Mutating a minibinder against a bacterial PIN domain-containing protein

The starting design is a helical minibinder of 90 residues that rests its third and fourth helices against the target, a bacterial PIN domain-containing protein. All structures and binding changes here are computed predictions, not measurements.

Target sequence: MTFLLDTNLLLWSVFERMRVPPAAVELLLDPSNDFVFSVASIWEVAIKSAKHPQTFFADAAKLRSSLLSLGYLELLIASEHAIASAGLPFHHRDPFDRLLVAQAIVEDLRLLTVDGGLTAYSSLIAAV

Starting binder sequence: SIMEKYKEKLAEISMDDEEFYENLVRLMEEAAKDMGLNNARAKQIVEFVKDAMKEIKEGGQGRAAKESAKFIFLLALYELIRLKRKLEAQ

Modelled complex:
């Protein structure tokens, strides 16, 4: 099965394994699954690291290179994804999370997330 | 299976060993060799593990760091297994 991962699961799986929920660990360590990361998550990390250069522990370039080395597929942002995100109900206000939800819906991908509030958007959204 | 073999070998590496991180790198190199993987992609995966273990080791010696190292090892092991399956399917 192919999963789009939220930004926290990407960061935690590479840098802070103890924060990965047990259910997510089981999926990540299942060889039948494939994983996708969005450029939106890379951009979110880049913004956070630029705002907090001495305290934010992750580098966006390092995250991306690590995910690619682990065989994860990079999902680019298309205009279609951005347009779809504007049409989402306001159950959730974070623009990065809204874009991930929109990408999951447009691309027919399951979004794996630690934010149960996102499940209101679609049955494609799986909370861990 | 190769996955079970290397999960068992990983579990045998003591977290108290002074060479814990070096032992993880050696085990990854062994796994790649055991799978017959010596192409450029396999070397990139092994180098990724080597670099990751160095960075984790420099960041701390606690149990959390060592659990993160074991998790990265397993993720990389899965990528080697997927590479092997792709080459066998060709």
């Amino acid at each position: 099965m192919t999963f789009l991962l939220d930004t926290n699961l990407l960061l935690w799986s590479v840098f802070e394994r103890m924060r990965v929920p047990p259910a997510a660990v089981e999926l990540l360590l299942d060889p039948s699954n494939d994983f996708v990361f969005s450029v939106a998550s890379i951009w979110e990390v880049a913004i956070k690291s630029a705002k907090h250069p001495q305290t934010f522990f992750a580098d966006a370039a390092k995250l991306r290179s690590s995910l690619l080395s682990l065989g994860y597929l990079e999902l680019l942002i298309a205009s279609e994804h951005a347009i779809a995100s504007a049409g989402l109900p306001f159950h959730h206000r974070d623009p990065f999370d809204r874009l991930l939800v929109a990408q999951a819906i447009v691309e027919d991908l399951r979004l794996l997330t630690v934010d149960g509030g996102l499940t209101a958007y679609s049955s494609l959204i799986a909370a861990v | 299976s190769i996955m079970e073999k290397y999960k068992e070998k990983l579990a045998e590496i003591s977290m108290d060993d002074e060479e814990f991180y070096e032992n993880l790198v050696r085990l990854m190199e062994e796994a790649a060799k055991d799978m017959g993987l010596n192409n450029a992609r396999a070397k990139q995966i092994v180098e990724f593990v080597k670099d990751a273990m160095k960075e984790i080791k420099e960041g701390g010696q606690g149990r959390a760091a060592k659990e993160s190292a074991k998790f990265i090892f397993l993720l990389a092991l899965y990528e080697l297994i997927r590479l092997k399956r792709k080459l066998e399917a060709q």

On binder helix 3, F48 lies against target S66, S69 and L70, R41 hydrogen-bonds to the backbone of target L68 and S69, and E55 forms a salt bridge with target K62. On helix 4, F71, I72, L74 and L75 cover a patch that includes target V14, L29 and L70. Further along, Y78 hydrogen-bonds to the backbone of target L29, and R82 engages target N33 and D34. Each mutant is made from the best binder so far, called the template.

1. Q44K+S68N+E79A. Binder Q44 has no steady contact, S68 grazes target F15, E16 and R17, and E79 rests on target L70 and G71. Together the mutations are predicted to favor binding, and the mutant becomes the template. N68 hydrogen-bonds to the backbone of target R17, K44 brushes target S69, and A79 stays on target L70, whose backbone now accepts a hydrogen bond from binder R82. The new bonds or the removal of a charge beside a leucine may help, but their contributions cannot be separated.

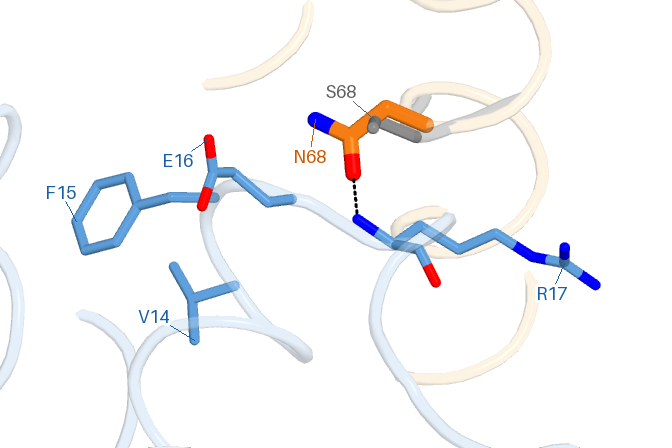
S68N near target V14, F15, E16 and R17, with the old side chain gray, the new one orange and target residues blue. The close-ups each come from a single predicted structure, whose polar contacts are dashed; the description keeps to bonds found in a majority of the models.

2. F71L+L75I+Y78F. Binder F71 touches target S13, R17, V25 and L29, L75 touches target S13 and L70, and Y78 lies along target L29 to P31 with its hydrogen bond. The combination is likely very detrimental to binding relative to the template. No reliable pose emerges, so contacts cannot explain the loss. All three replacements are hydrophobic, which suggests that hydrophobicity alone is not enough on this face.

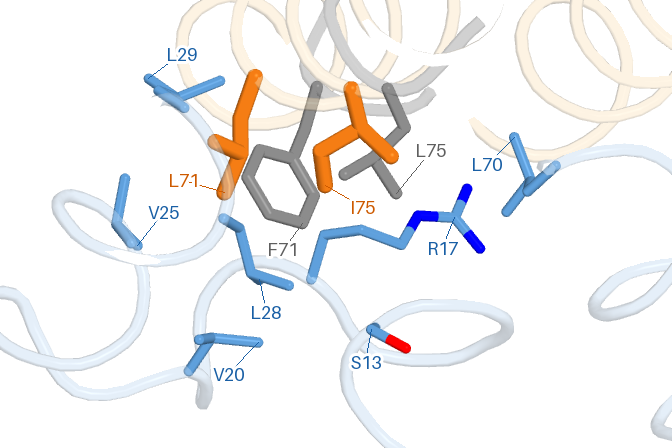
F71L and L75I with target S13, R17, V25, L29 and L70.

3. F48H. The binder's phenyl ring sits against target S66, S69 and L70. When histidine is modeled there, the complex is destabilized. H48 reaches the same residues, although binder I72 loses target V14. The smaller, more polar ring may make a poorer partner for target L70.

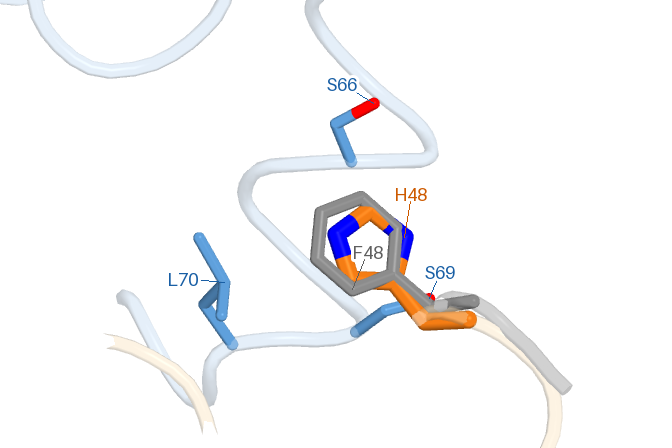
F48H beside target S66, S69 and L70.

4. I72V+L74M+L75V. Binder I72 contacts target V14, L74 contacts target L29, and L75 spans target S13 and L70. These mutations are predicted to strongly disfavor binding. V72 meets target R17 instead, M74 keeps its partner, V75 retains only target L70, and binder F48 loses target S69. The shorter valines may leave the hydrophobic patch underfilled, though no mutation is isolated.

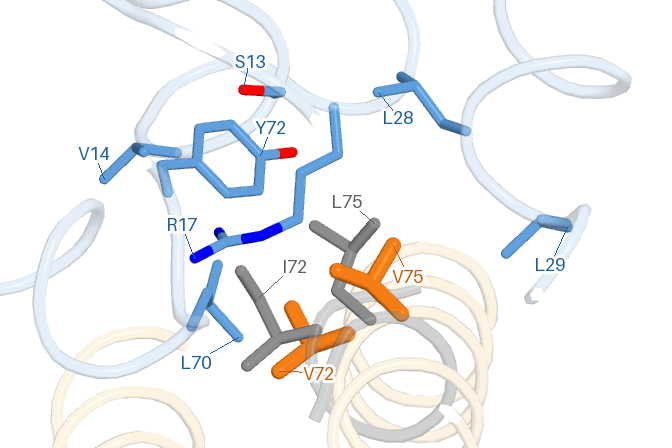
L75V and I72V with target S13, V14, R17 and L70.

5. F48Y+R82M+K86L. Binder F48 covers target S66, S69 and L70, R82 hydrogen-bonds to the backbone of target L70, and K86 just reaches target D34. This set is likely to be highly detrimental to binding. The mutant cannot be placed on the target with confidence. Removing two positive charges near target D34 is one possible cause.

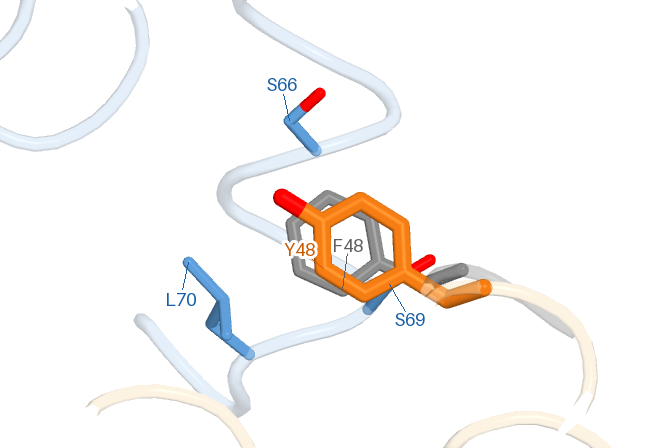
F48Y with target S66, S69 and L70.

6. R82L. The binder's arginine donates a hydrogen bond to the backbone of target L70. With leucine, the modeled complex is destabilized. L82 only skims target D34 and G71, while binder Y78 leaves target L29 for target N33 and F35. A leucine side chain has neither charge nor hydrogen-bond donors, so it probably suits this polar edge poorly.

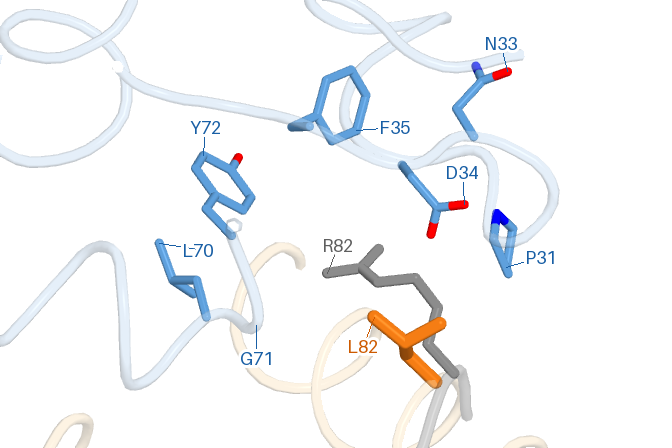
R82L among target N33, D34, F35, L70 and G71.

7. N38Y+R41E+A79L. Binder N38 is a loop residue without a steady contact, R41 bonds to the backbone of target L68 and S69, and A79 touches target L70. In the prediction, the mutations strongly disfavor binding. There is no trustworthy pose to inspect. Glutamate cannot replace arginine as a donor to backbone carbonyls, which may matter, but the two bulkier substitutions could also contribute.

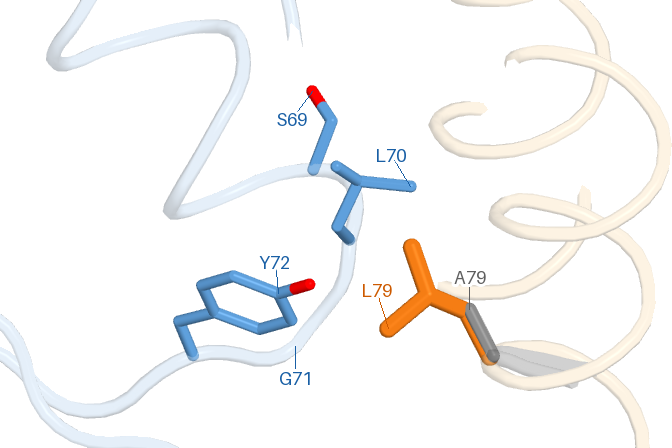
A79L, laid onto the template's pose, near target S69, L70, G71 and Y72.

8. F71Q. The binder's ring nestles among target S13, R17, V25 and L29. Glutamine is likely very detrimental to binding. Q71 keeps only target R17. Binder L75 loses target S13, F48 trades target S69 for V14, and R82 picks up target F35. A polar amide apparently cannot replace a broad nonpolar ring against the target's valine and leucine.

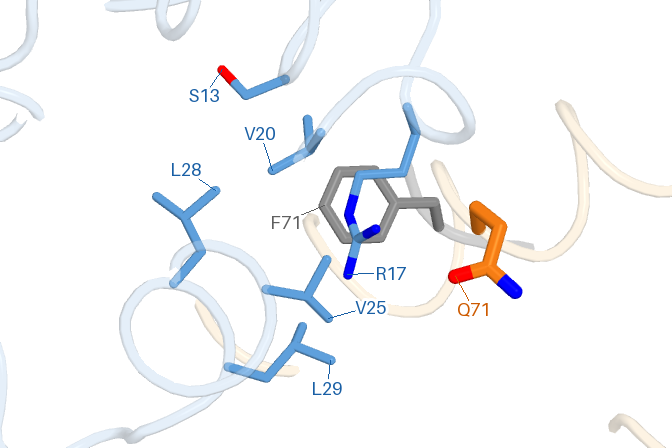
F71Q among target S13, R17, V25 and L29.

9. L75E. Binder L75 lies between target S13 and L70. When the mutation is modeled, the complex is destabilized. E75 holds only target L70, binder I72 loses target V14, and Y78 loses its hydrogen bond and its contact with target D30. The likely cost is burying a carboxylate on a largely hydrophobic surface.

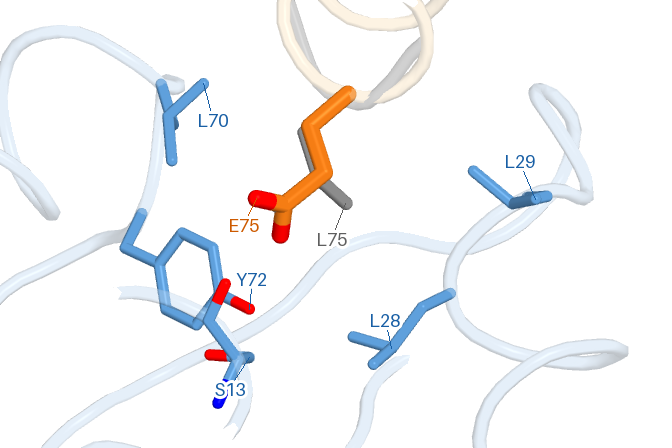
L75E with target S13, L28, L29 and L70.

10. L74V. Binder L74 leans on target L29. Shortening it is predicted to disfavor binding. V74 still meets that leucine, but binder L75 moves from target S13 to L28, and binder R85 loses target P31. Valine has less reach and suits a helix less well, so it may disturb how helix 4 is seated.

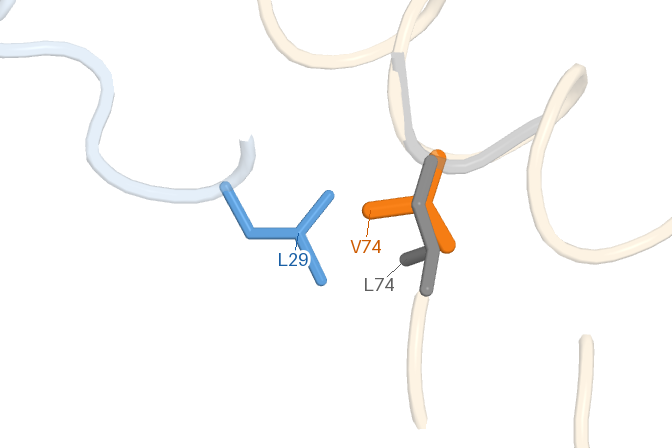
L74V next to target L29.

11. A52M. Binder A52, on helix 3, makes no lasting contact with the target. Methionine is likely beneficial for binding, and this mutant becomes the template. M52 lightly touches target V14, K62 and S66. Its flexible side chain may fill space that alanine leaves open, although such faint contacts explain the gain only in part.

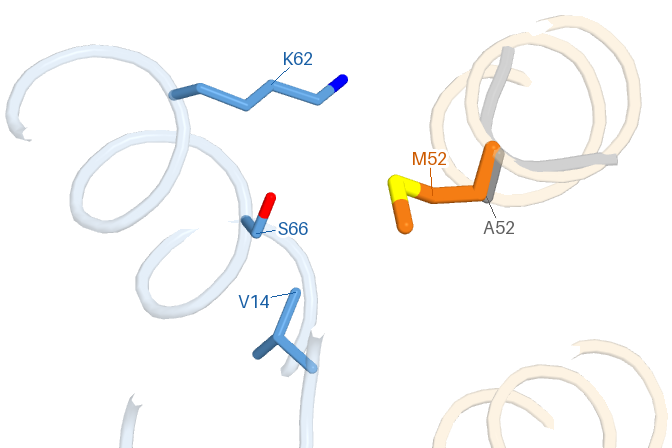
A52M near target V14, K62 and S66.

12. E88D. Binder E88, near the end of helix 4, has no steady partner on the target. The modeled complex is essentially unaffected, and the template stays. D88 makes no steady contact either, consistent with a charge-preserving change outside the interface.

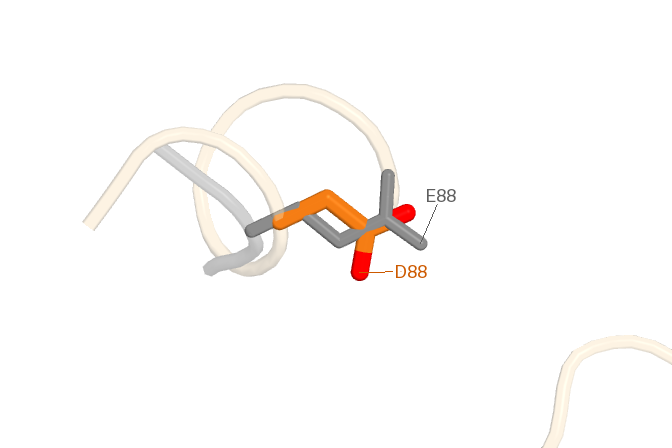
E88D, with no target residue close enough to be drawn.

13. A40P+F48N+N68D. Binder A40 has no regular contact, F48 rests on target S66, S69 and L70, and N68 bonds to the backbone of target R17. The mutations are expected to strongly disfavor binding. P40 remains off the target, N48 keeps only target S69, and D68 touches target R17 without the hydrogen bond. Contacts with target S13, V14 and D30 also drop away. The lost bond, the lost ring and a proline in helix 3 are all plausible causes.

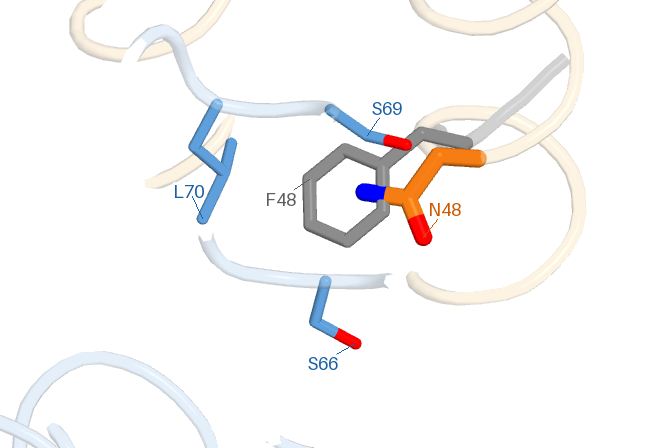
F48N beside target S66, S69 and L70.

14. Y78A. The binder's tyrosine lies across target L29, D30 and P31 and hydrogen-bonds to the L29 backbone. Alanine is likely highly beneficial for binding, and the mutant becomes the template. A78 touches only target L29, which binder L75 now reaches too. Removing the bulky ring may let helix 4 settle more snugly, a fit apparently worth more than the hydrogen bond.

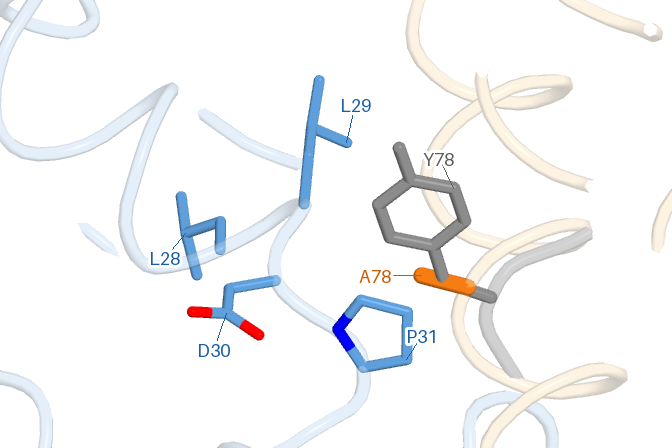
Y78A with target L28, L29, D30 and P31.

15. I81V. Binder I81 sits against target P31. The mutation has a neutral influence on predicted binding and is not carried forward. V81 keeps the proline contact, so isoleucine's extra carbon seems to add little.

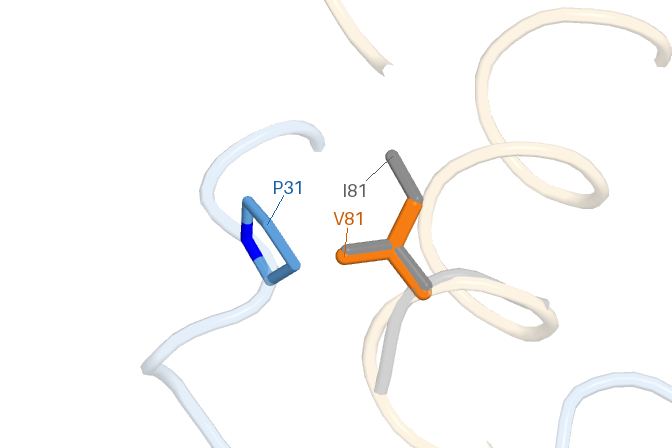
I81V next to target P31.

16. L75M. Binder L75 now contacts target S13, L28, L29 and L70. Methionine is likely neutral for binding, and the template keeps leucine. M75 retains target S13 and L70 but loses the others. An uncharged hydrophobic chain with enough reach appears to be sufficient here, in contrast to glutamate.

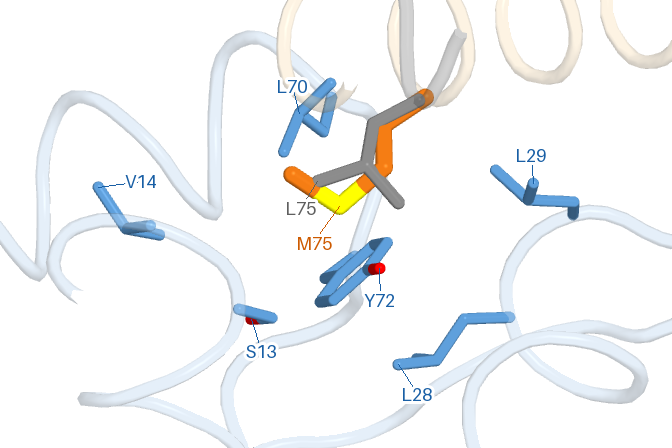
L75M among target S13, L28, L29 and L70.

17. F48Y. Binder F48 still covers target S66, S69 and L70. When tyrosine is modeled alone, the complex is about as stable, and the template is retained. Y48 has the same partners, suggesting that the ring does the packing and the hydroxyl is tolerated. This points toward R82M or K86L as the trouble in mutant 5, although that template was different.

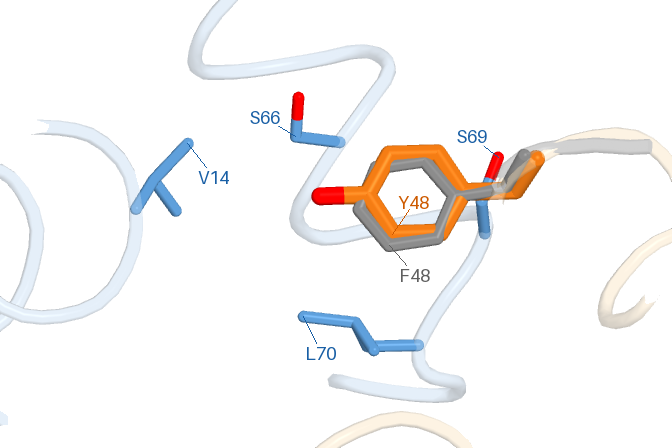
F48Y near target V14, S66, S69 and L70.

18. K44F+A76M+A79T. Binder K44 brushes target S69, while A76 grazes target L70 and A79 rests against it. These mutations are predicted to strongly disfavor binding. F44 contacts target S69, and M76 and T79 both meet target L70, but the binder shifts. It gains contacts with target R17, M18 and L28, while F48 loses target S66 and S69 and E55 loses its salt bridge to target K62. The combined bulk may pry helix 3 out of place.

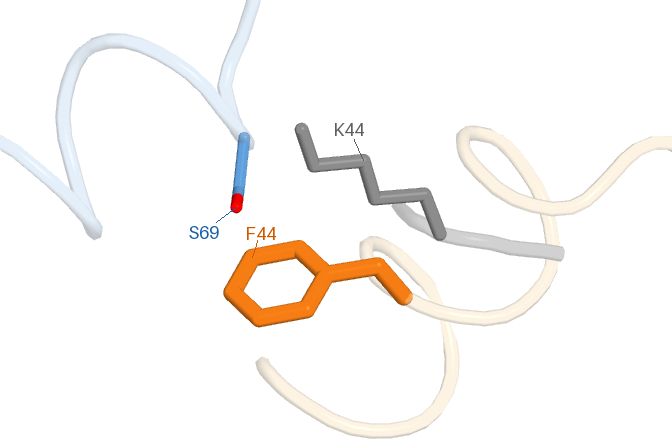
K44F beside target S69.

19. F48N+A79L+R82K. Binder F48 lies on target S66, S69 and L70, and A79 on target L70. R82 bonds to the backbone of target N33 and L70 and pairs with target D34. The set is likely neutral for binding and is not adopted. N48 keeps only target S69, but binder M52 now presses on target S66 and L70, and L79 covers target L70 and G71. K82 preserves the links to target N33 and D34, although binder K86 loses its salt bridge and contacts with target S13 and V14 thin out. The added packing may compensate for the missing ring.

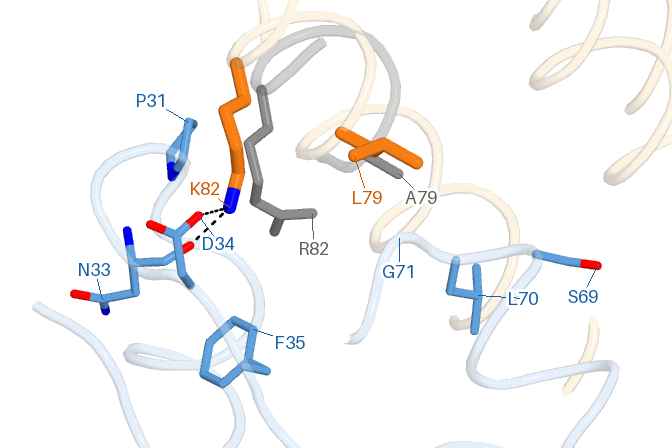
R82K and A79L with target P31, N33, D34, L70 and G71.

The best design is mutant 14, which carries Q44K+A52M+S68N+Y78A+E79A and is predicted, with a confident pose, to bind far better than the start.

Final binder sequence: SIMEKYKEKLAEISMDDEEFYENLVRLMEEAAKDMGLNNARAKKIVEFVKDMMKEIKEGGQGRAAKENAKFIFLLALAALIRLKRKLEAQ

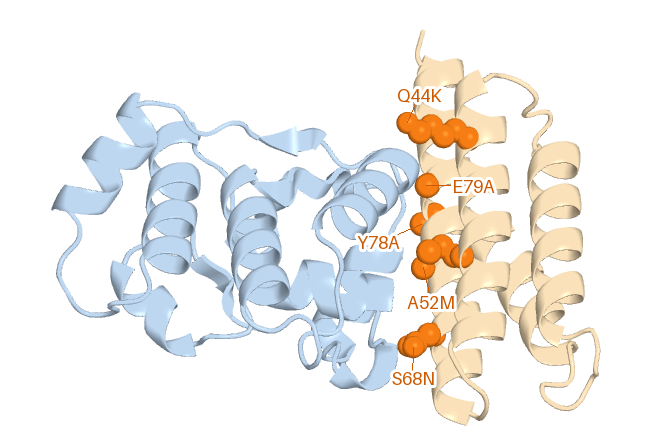
The final complex, with the target pale blue, the binder pale orange and side chains that differ from the start as orange spheres.

Against this target, the predictions favor a closely fitted hydrophobic face on binder helix 4, covering target V14, V25, L28, L29 and L70. That face does well with phenylalanine at 71, leucine at 74, leucine or methionine at 75 and a small alanine at 78. On helix 3, they favor methionine at 52 and phenylalanine or tyrosine at 48, though asparagine at 48 is tolerated alongside A79L+R82K.

Around this core, the favored design places polar partners. Binder N68 bonds to the backbone of target R17, E55 pairs with target K62, and positive side chains at 82 and 86 face target D34. Of these positions, only 82 is tested alone. Conservative changes at binder 81 and 88 matter little.

The predictions argue against glutamine at binder 71, valine at 74, a negative charge at 75, histidine at 48, a nonpolar residue at 82, and adding bulk at 44, 76 and 79 together. They reward the fit of the whole face, even when that means giving up a large side chain and its hydrogen bond.